An arginine on one of the target's helices offers a binder both a positive charge to pair with and a long side chain to lie against. The target is a DUF5611 domain-containing protein from a Methanomassiliicoccales archaeon, and the binder is a nanobody of 117 residues, numbered sequentially along its chain. All structures and binding effects described here are computed, and none is measured in a laboratory.

Target sequence: MMEYDIKRGHFKNIESDGLKDMLTEFFGGYQEDGDTLIANYGAMIEMRVKVLSKSSLVVETKTDTNVSDDVAMDTIRKFNKFLESATGLNSKQRRDRLSKKAKEGKL

Starting nanobody: QVQLQESGGGLVQPGGSLRLSCAASGSIFRFAEVGWYRQAPGKQREPVAISYVLGSPEYAEPVKGRFTISRDNAQNKVYLQMNSLKPEDTAVYYCWLDHALRSSESWGQGTQVTVSS

Computed backbone of the complex, before any changes:
């Protein structure tokens, strides 16, 4: 399970049906389990995503490591694009925030 | 659980070269961003070089042109070739791994690099 920061002003992208629309766009669909949305795609056997707050998204994944390199790369590419769309932060920006939190003892 | 083991550190004269190696167990590198951080005495740990799953490697400005990162996904190893070493490069160098689909960091125990005459 991992909490992802949502960039200020970007919660509007996922509120209401926004997150569901993104899951459909990037992964072809979703299922609901209470307040959690569930998708699968490529190497992600299961991705569970939940809005924790206006500034935080929780994602948990299960990965099939026995896929081809092409499937692995496509899955990672789609996952990164989804998170950037949902949070407003690309993978480098998310890593930079995580590194800063670790240095400040917030992790 | 991912375990990272660094090797290749040591004492070297200014202008010299070292090659660091990091072996991983319990992880599959093709799903991982891997790289090297360093920490000099009295300073914060800082990124040195990162090999991404997608795209070109990224280097800290002070090491550009001198250090080269490479990876071997088949053997789950990452390397740092350090050329033209300077006293400012003296630090403990840490292998680092981050799973691309979970943002789950793992760290090695570090290897000392000392650049001194």
């Amino acid at each position: 399970m991992m909490e992802y920061d949502i960039k200020r002003g970007h919660f509007k992208n996922i509120e209401s049906d926004g997150l569901k629309d993104m899951l459909t766009e990037f992964f072809g669909g979703y299922q609901e389990d209470g307040d959690t949305l569930i998708a699968n795609y490529g190497a992600m056997i299961e991705m569970r995503v939940k809005v924790l707050s206006k500034s935080s998204l929780v994602v948990e994944t299960k990965t099939d490591t026995n896929v081809s390199d092409d499937v692995a790369m496509d899955t990672i590419r789609k996952f990164n694009k989804f998170l950037e769309s949902a949070t407003g932060l690309n993978s480098k920006q998310r890593r930079d925030r995580l590194s800063k939190k670790a240095k400040e003892g917030k992790l | 659980q991912v375990q990272l083991q660094e090797s290749g550190g040591g004492l070297v004269q200014p202008g010299g070269s070292l090659r660091l190696s990091c072996a991983a167990s319990g992880s599959i590198f093709r799903f991982a961003e891997v790289g090297w951080y360093r920490q000099a005495p009295g300073k914060q740990r800082e990124p040195v070089a990162i090999s991404y799953v997608l795209g070109s490697p990224e280097y800290a400005e002070p090491v550009k042109g001198r250090f080269t990162i490479s990876r071997d996904n088949a053997q789950n190893k990452v390397y740092l070739q350090m050329n033209s070493l300077k006293p400012e490069d003296t630090a403990v160098y840490y292998c680092w791994l981050d799973h691309a689909l979970r943002s789950s960091e793992s760290w090695g125990q570090g290897t000392q690099v000392t650049v001194s005459s």

That arginine is the target's Arg95. At the start, the binder's Glu33, Tyr52 and Trp96 gather around it, while the binder's Phe31, Val53, Leu54, Ala100 and Leu101 meet another target helix around Ile76. Each trial makes one substitution in the best design so far and is compared with that design.

How would binding to the target shift if the binder took on tryptophan 96 to asparagine?

Prediction: It would probably not shift. In CDR3, Trp96 rests against the target's Arg95, whereas asparagine hydrogen-bonds to it. The binder's Tyr37 also gains a hydrogen bond to that arginine, and its Asp98 a salt bridge. These polar contacts seem to make up for the lost ring without improving on it, and Trp96 stays.

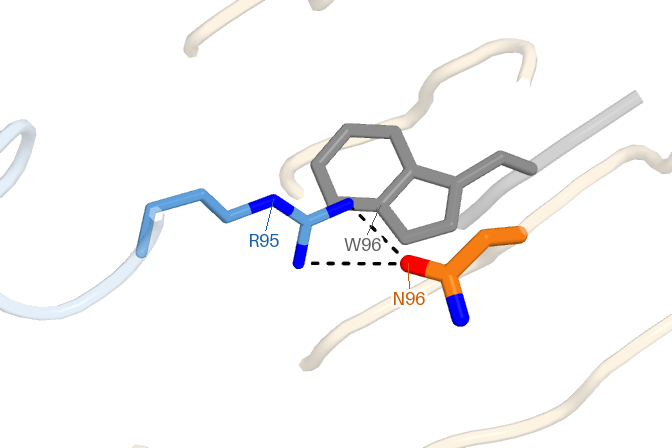
Tryptophan 96 to asparagine beside the target's Arg95, with the old side chain in gray, the new one in orange and the target in blue. The close-ups each come from a single predicted structure, whose polar contacts are dashed; the text goes by what most predictions agree on, which may be fewer bonds.

How does valine 53 to aspartate alter the interaction between binder and target?

Prediction: The interaction is diminished. Val53, in CDR2, touches the target's Ile76, and with aspartate the model cannot place the binder reliably. A likely reason is that a charged group is costly to bury against a hydrocarbon side chain. Valine is retained.

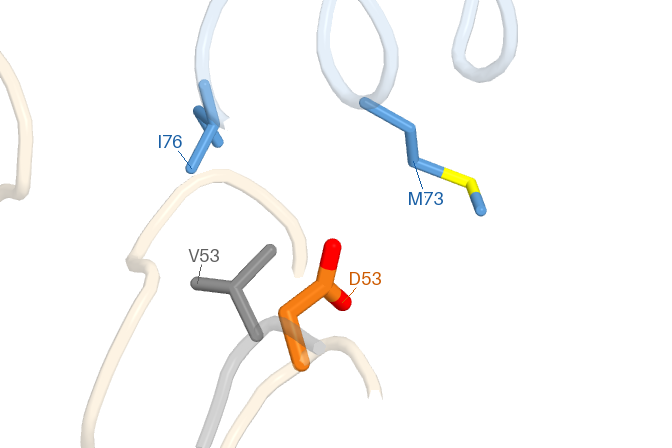
Valine 53 to aspartate, with the target's Met73 and Ile76.

Would the arginine 102 to serine variant bind more weakly than the best design so far, or more strongly?

Prediction: Probably neither; the two are roughly equal. Arg102, in CDR3, only grazes the target's Met2, Tyr4 and Thr61, and serine just brushes Thr61. The binder's Phe31 picks up a contact with the target's Thr65. The long, charged side chain appears to contribute little, but with no gain from replacing it, it stays.

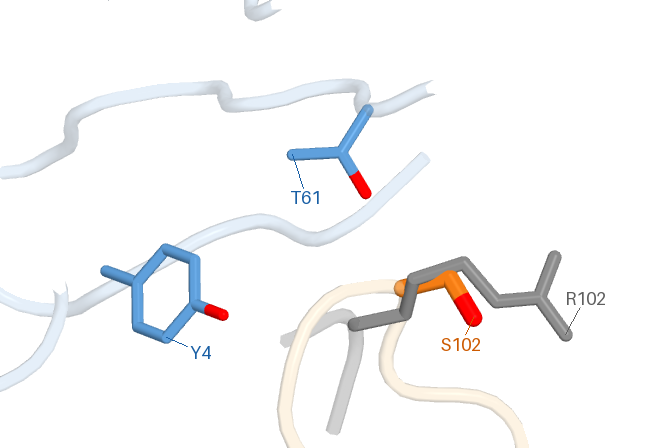
Arginine 102 to serine, with the target's Tyr4 and Thr61.

In the model, does arginine 102 to lysine tighten or loosen the complex?

Prediction: Neither; the modelled complex is about as tight as before. Lysine keeps the charge and skims the same target residues, along with Thr63, and the binder's Phe31 again reaches the target's Thr65. Together with serine, this suggests a tolerant position at the edge of the interface. Arg102 remains.

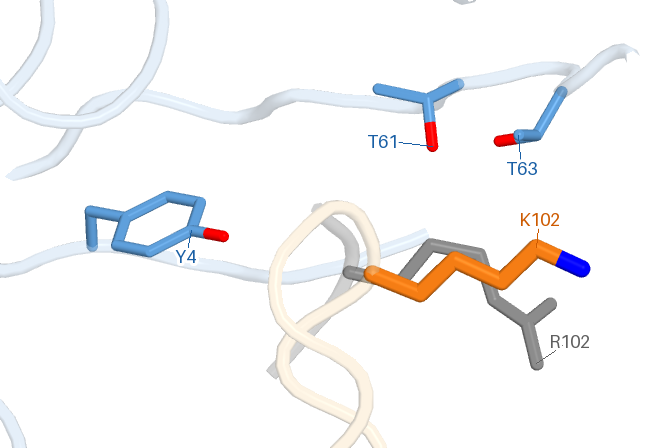
Arginine 102 to lysine, with the target's Tyr4, Thr61 and Thr63.

Does phenylalanine 31 to leucine cost us anything in binding?

Prediction: Yes, some binding is lost. The ring of Phe31, in CDR1, lies among the target's Ala43, Thr63, Ala72 and Ile76, bridging loop, strand and helix. With leucine, no dependable arrangement of the complex emerges. Leucine is also hydrophobic, so the ring's size and flat shape probably matter, and phenylalanine is kept.

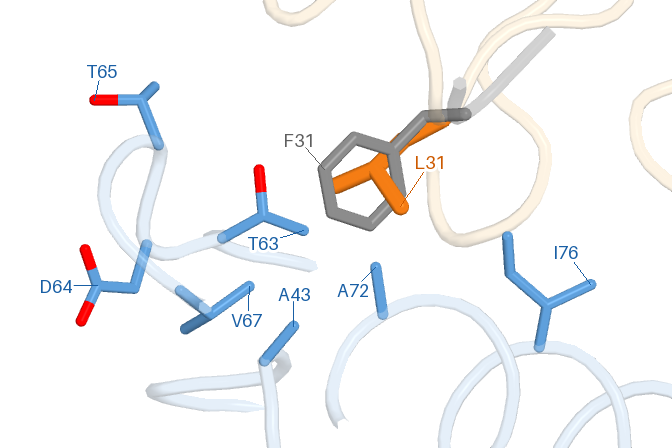
Phenylalanine 31 to leucine, with target residues including Ala43, Thr63, Ala72 and Ile76.

Should aspartate 98 to tryptophan be avoided?

Prediction: No, it boosts binding greatly. The binder's Asp98, in CDR3, makes only glancing contact with the target's Arg95, while tryptophan lies against both Arg95 and the target's Leu98. A broad aromatic ring suits an arginine and can cover a neighboring leucine too, which plausibly explains the gain. In CDR1, Phe31 adds contacts with the target's Thr65 and Val67 as Ile28 leaves Thr65. This variant becomes the best design so far.

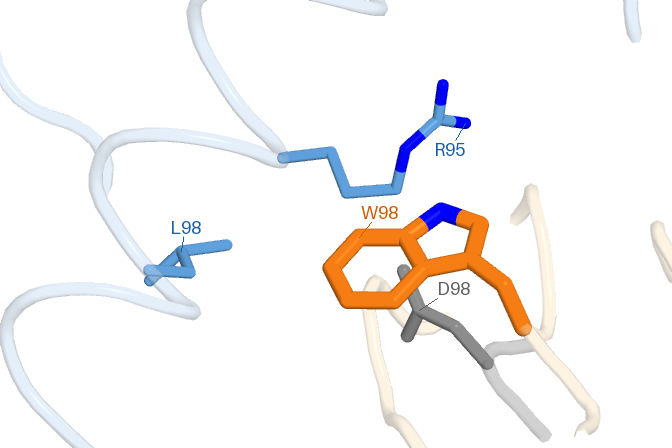
Aspartate 98 to tryptophan, with the target's Arg95 and Leu98.

How would binding shift if the binder took on isoleucine 28 to valine?

Prediction: It would probably stay about the same. In the design carrying Trp98, this CDR1 position has no lasting contact with the target, whichever residue it holds. Trimming a carbon there seems to matter little, and Ile28 stays.

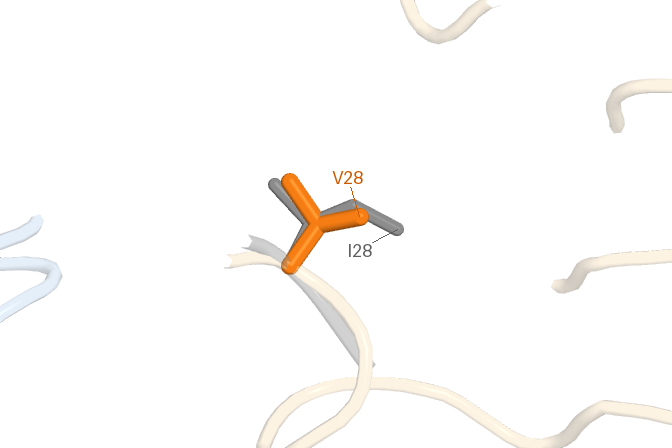
Isoleucine 28 to valine, with no target residue near enough to be drawn.

How does arginine 30 to methionine alter the interaction?

Prediction: It leaves the interaction essentially unaltered. Arg30, in CDR1, hydrogen-bonds to the backbone of the target's Val67, forms a salt bridge with Asp69 and touches Ala72. Methionine gives up the polar bonds and rests against Thr65 and Ala72, while the binder's Phe31 loses touch with Val67. The salt bridge therefore looks dispensable, with nonpolar contact perhaps compensating. Arginine is kept for now.

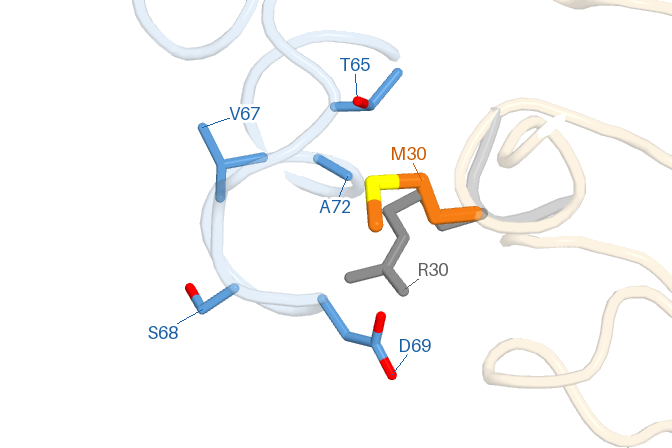
Arginine 30 to methionine, with target residues including Thr65, Val67, Asp69 and Ala72.

Would the phenylalanine 31 to glutamine variant bind more weakly or more strongly?

Prediction: Much more weakly, most likely. Glutamine still touches the target's Ala72 and Ile76, but loses the ring's contacts with Ala43, Thr63, Thr65 and Val67. The whole binder shifts: its Arg30, Val53 and Leu54 lose contacts along the Ile76 helix, while its Glu33 and Glu58 find the target's Ser91 and Lys92. A flexible, polar side chain apparently cannot hold CDR1 in place as the ring does, so Phe31 stays.

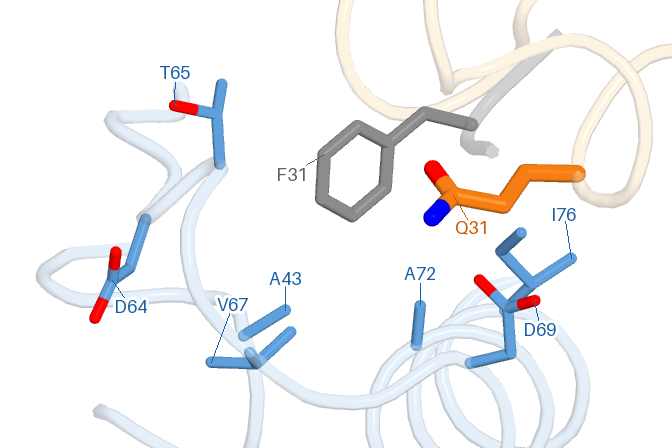
Phenylalanine 31 to glutamine, with target residues including Ala43, Thr65, Val67, Ala72 and Ile76.

In the model, does phenylalanine 31 to valine tighten or loosen the complex?

Prediction: It loosens the complex greatly. With valine, the model finds no trustworthy placement for the binder. Valine is probably too short to span the gap from the target's Ala43 to Ile76. Like leucine and glutamine, it points to a need for the large ring, which is retained.

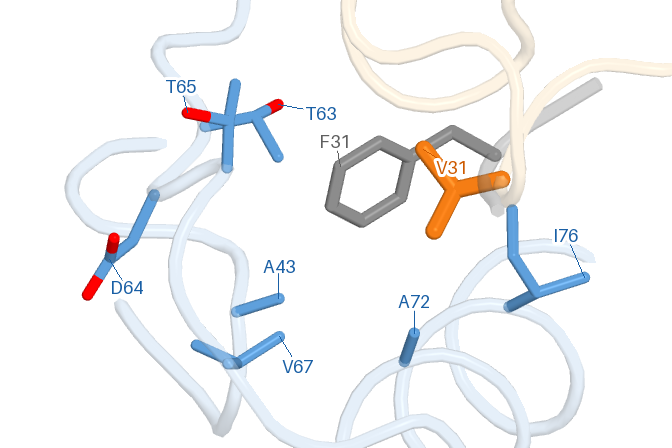
Phenylalanine 31 to valine, with target residues including Ala43, Thr63, Val67, Ala72 and Ile76.

Does arginine 30 to lysine cost us anything in binding?

Prediction: No, it gains binding. Lysine keeps arginine's contact with the target's Ala72 and its hydrogen bond to the Val67 backbone. It drops the salt bridge to Asp69 and adds a hydrogen bond to the Thr65 backbone. Its compact amino group may fit this loop's carbonyls better than arginine's broad tip, and methionine cannot donate such bonds. Lys30 joins Trp98 in the best design so far.

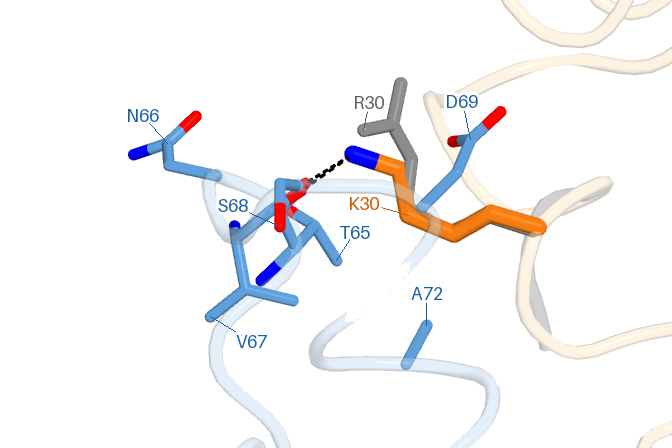
Arginine 30 to lysine, with target residues including Thr65, Val67, Asp69 and Ala72.

Should glutamate 58 to tyrosine be avoided?

Prediction: Yes, binding drops. Glu58, in CDR2, pairs with the target's Lys92 in the starting design, but by this stage it makes no persistent contact, and neither does tyrosine. The contacts do not explain the loss. Glutamate stays.

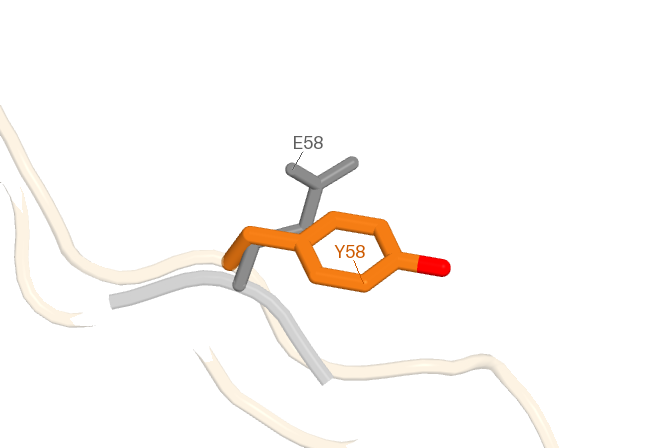
Glutamate 58 to tyrosine, with no target residue within drawing range.

How would binding shift if the binder took on leucine 54 to tyrosine?

Prediction: It would probably not shift. Both side chains sit in CDR2 against the target's Met73 and Arg77. Elsewhere, the binder's Phe31 gains contacts with the target's Thr63 and Ile76, and its Leu101 loses Thr63. The position seems to have room for a ring but no particular use for one, so Leu54 remains.

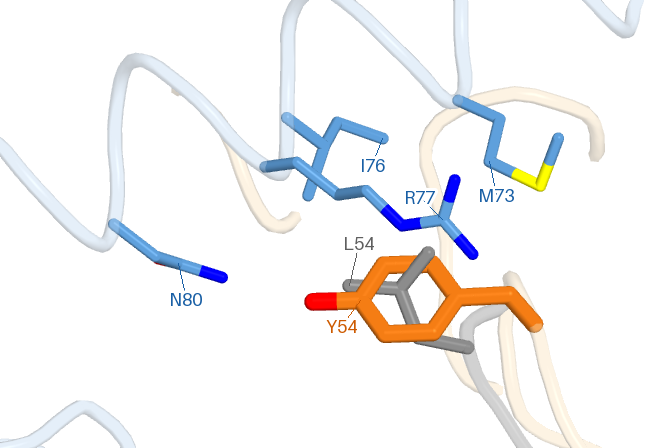
Leucine 54 to tyrosine, with the target's Met73, Ile76, Arg77 and Asn80.

How does serine 103 to arginine alter the interaction?

Prediction: The interaction is sharply diminished. Ser103, in CDR3, nestles against the target's Tyr4 and hydrogen-bonds to it. Arginine keeps a hydrogen bond there and reaches Thr61 and Phe79, but brings its positive charge close to the target's Arg95. The binder moves, and its Lys30 trades its backbone bonds and Ala72 contact for a salt bridge with the target's Asp69. Bulk and charge repulsion probably both contribute. Serine is kept.

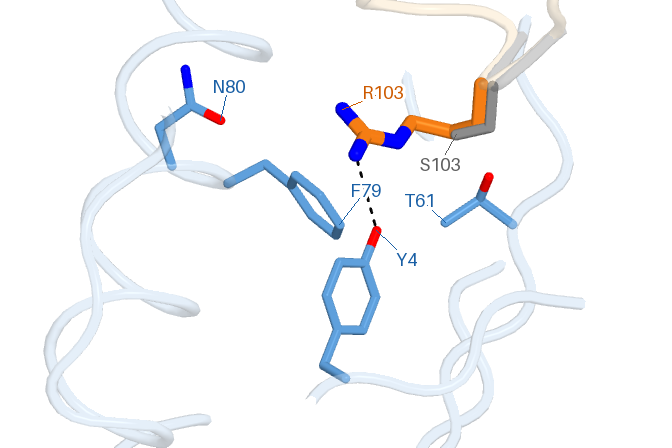
Serine 103 to arginine, with the old binder laid onto the new pose and the target's Tyr4, Thr61, Phe79 and Asn80.

Would the tryptophan 98 to glutamate variant bind more weakly or more strongly?

Prediction: Far more weakly, most likely. Glutamate forms a salt bridge with the target's Arg95, but gives up the ring's close fit against Arg95 and the target's Leu98. The binder's Trp96 also loses its contact with Arg95, and its Val53 leaves the target's Met73. Since aspartate also falls well short of tryptophan, covering this surface seems to be worth more than an opposite charge. Trp98 stays.

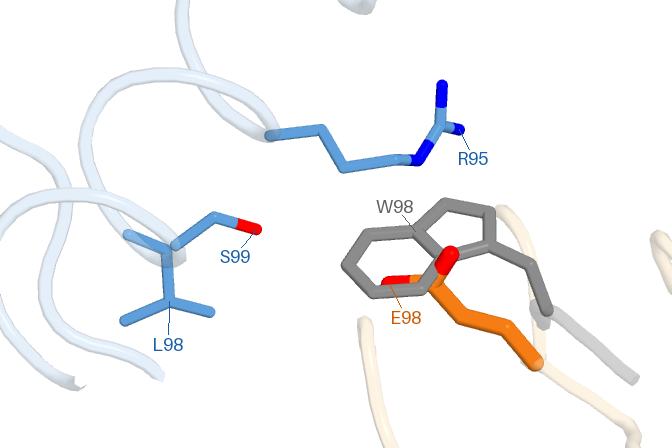
Tryptophan 98 to glutamate, with the target's Arg95, Leu98 and Ser99.

In the model, does glutamate 33 to glutamine tighten or loosen the complex?

Prediction: It loosens the complex. Glu33, in CDR1, forms a salt bridge with the target's Arg95, and glutamine reduces this to a neutral hydrogen bond. The two side chains are nearly the same shape, so the missing charge is the likely cause. The substitution is not carried forward.

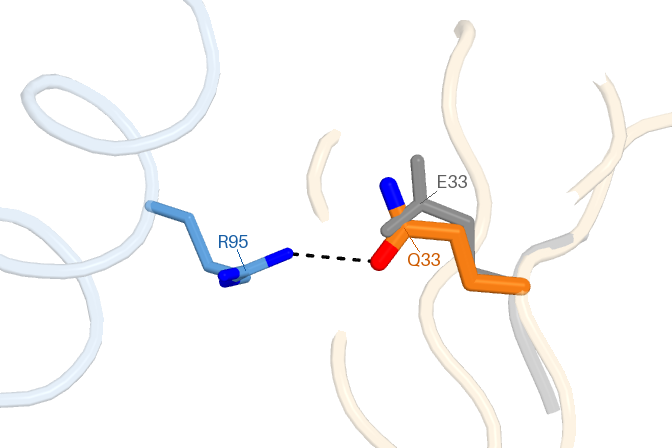
Glutamate 33 to glutamine, beside the target's Arg95.

Does serine 103 to leucine cost us anything in binding?

Prediction: Yes, binding is reduced. Leucine touches the target's Tyr4 and Phe79 but loses serine's hydrogen bond to Tyr4. That loss may matter, although arginine keeps such a bond and fares poorly too. Both replacements are larger, which suggests that this spot suits a small polar residue. Ser103 remains.

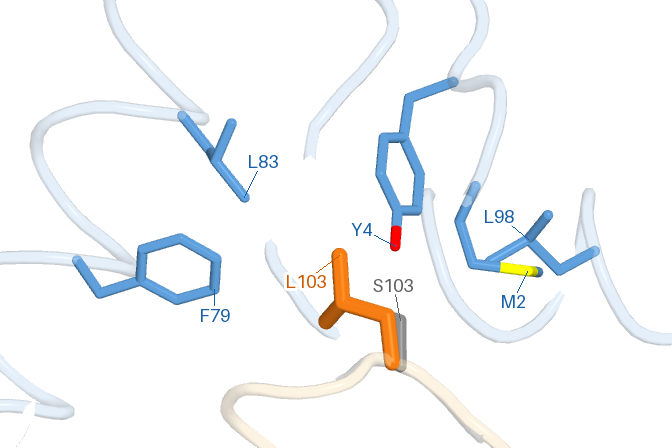
Serine 103 to leucine, with target residues including Met2, Tyr4 and Phe79.

Should glutamate 33 to aspartate be avoided?

Prediction: No, it boosts binding. Aspartate keeps the salt bridge to the target's Arg95 with a side chain one carbon shorter, and the binder's Leu54 regains contact with the target's Ile76. The shorter acid may hold the pair more rigidly or let the binder settle closer, though the contacts do not say which. Asp33 is carried forward.

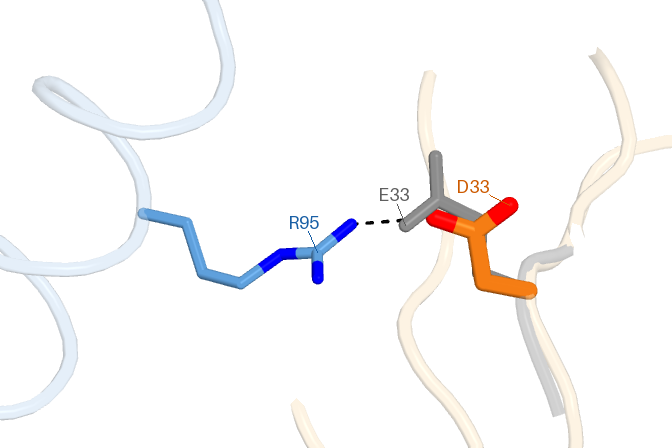
Glutamate 33 to aspartate, beside the target's Arg95.

The best design overall combines arginine 30 to lysine, glutamate 33 to aspartate and aspartate 98 to tryptophan. It is predicted to bind far better than the starting nanobody, and its interface is modelled with confidence.

Final nanobody: QVQLQESGGGLVQPGGSLRLSCAASGSIFKFADVGWYRQAPGKQREPVAISYVLGSPEYAEPVKGRFTISRDNAQNKVYLQMNSLKPEDTAVYYCWLWHALRSSESWGQGTQVTVSS

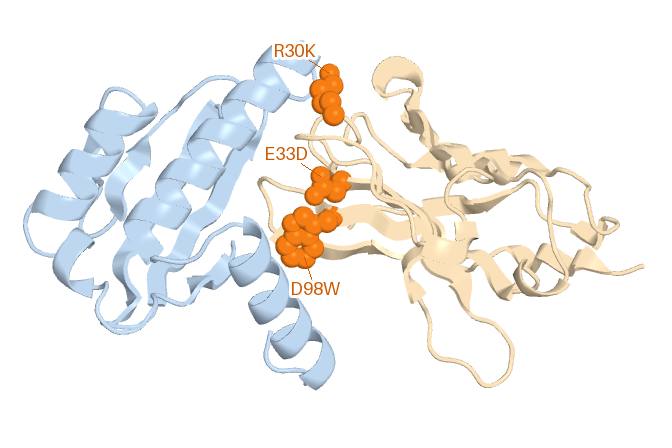
The final complex, with the target in pale blue, the binder in pale orange and the side chains that differ from the start as orange spheres.

The predictions favor a binder that meets the target's Arg95 in two ways: with a short acid at position 33 for the salt bridge, and with tryptophan at 98 to cover both the arginine and the target's Leu98. They favor phenylalanine at 31, between the target's Ala43, Thr65, Val67 and Ala72, with lysine at 30 bonding to the loop backbone. Along the target's Ile76 helix, the binder's Val53, Leu54, Ala100 and Leu101 supply hydrophobic contact, although the last two are untested. A small hydrogen-bonding residue at 103 suits the target's Tyr4.

Binder positions 28, 54, 96 and 102 tolerate the substitutions tried. The predictions argue against a smaller or polar residue at 31, an acid at 53 or 98, loss of the charge at 33, bulk or positive charge at 103 and, for unclear reasons, tyrosine at 58.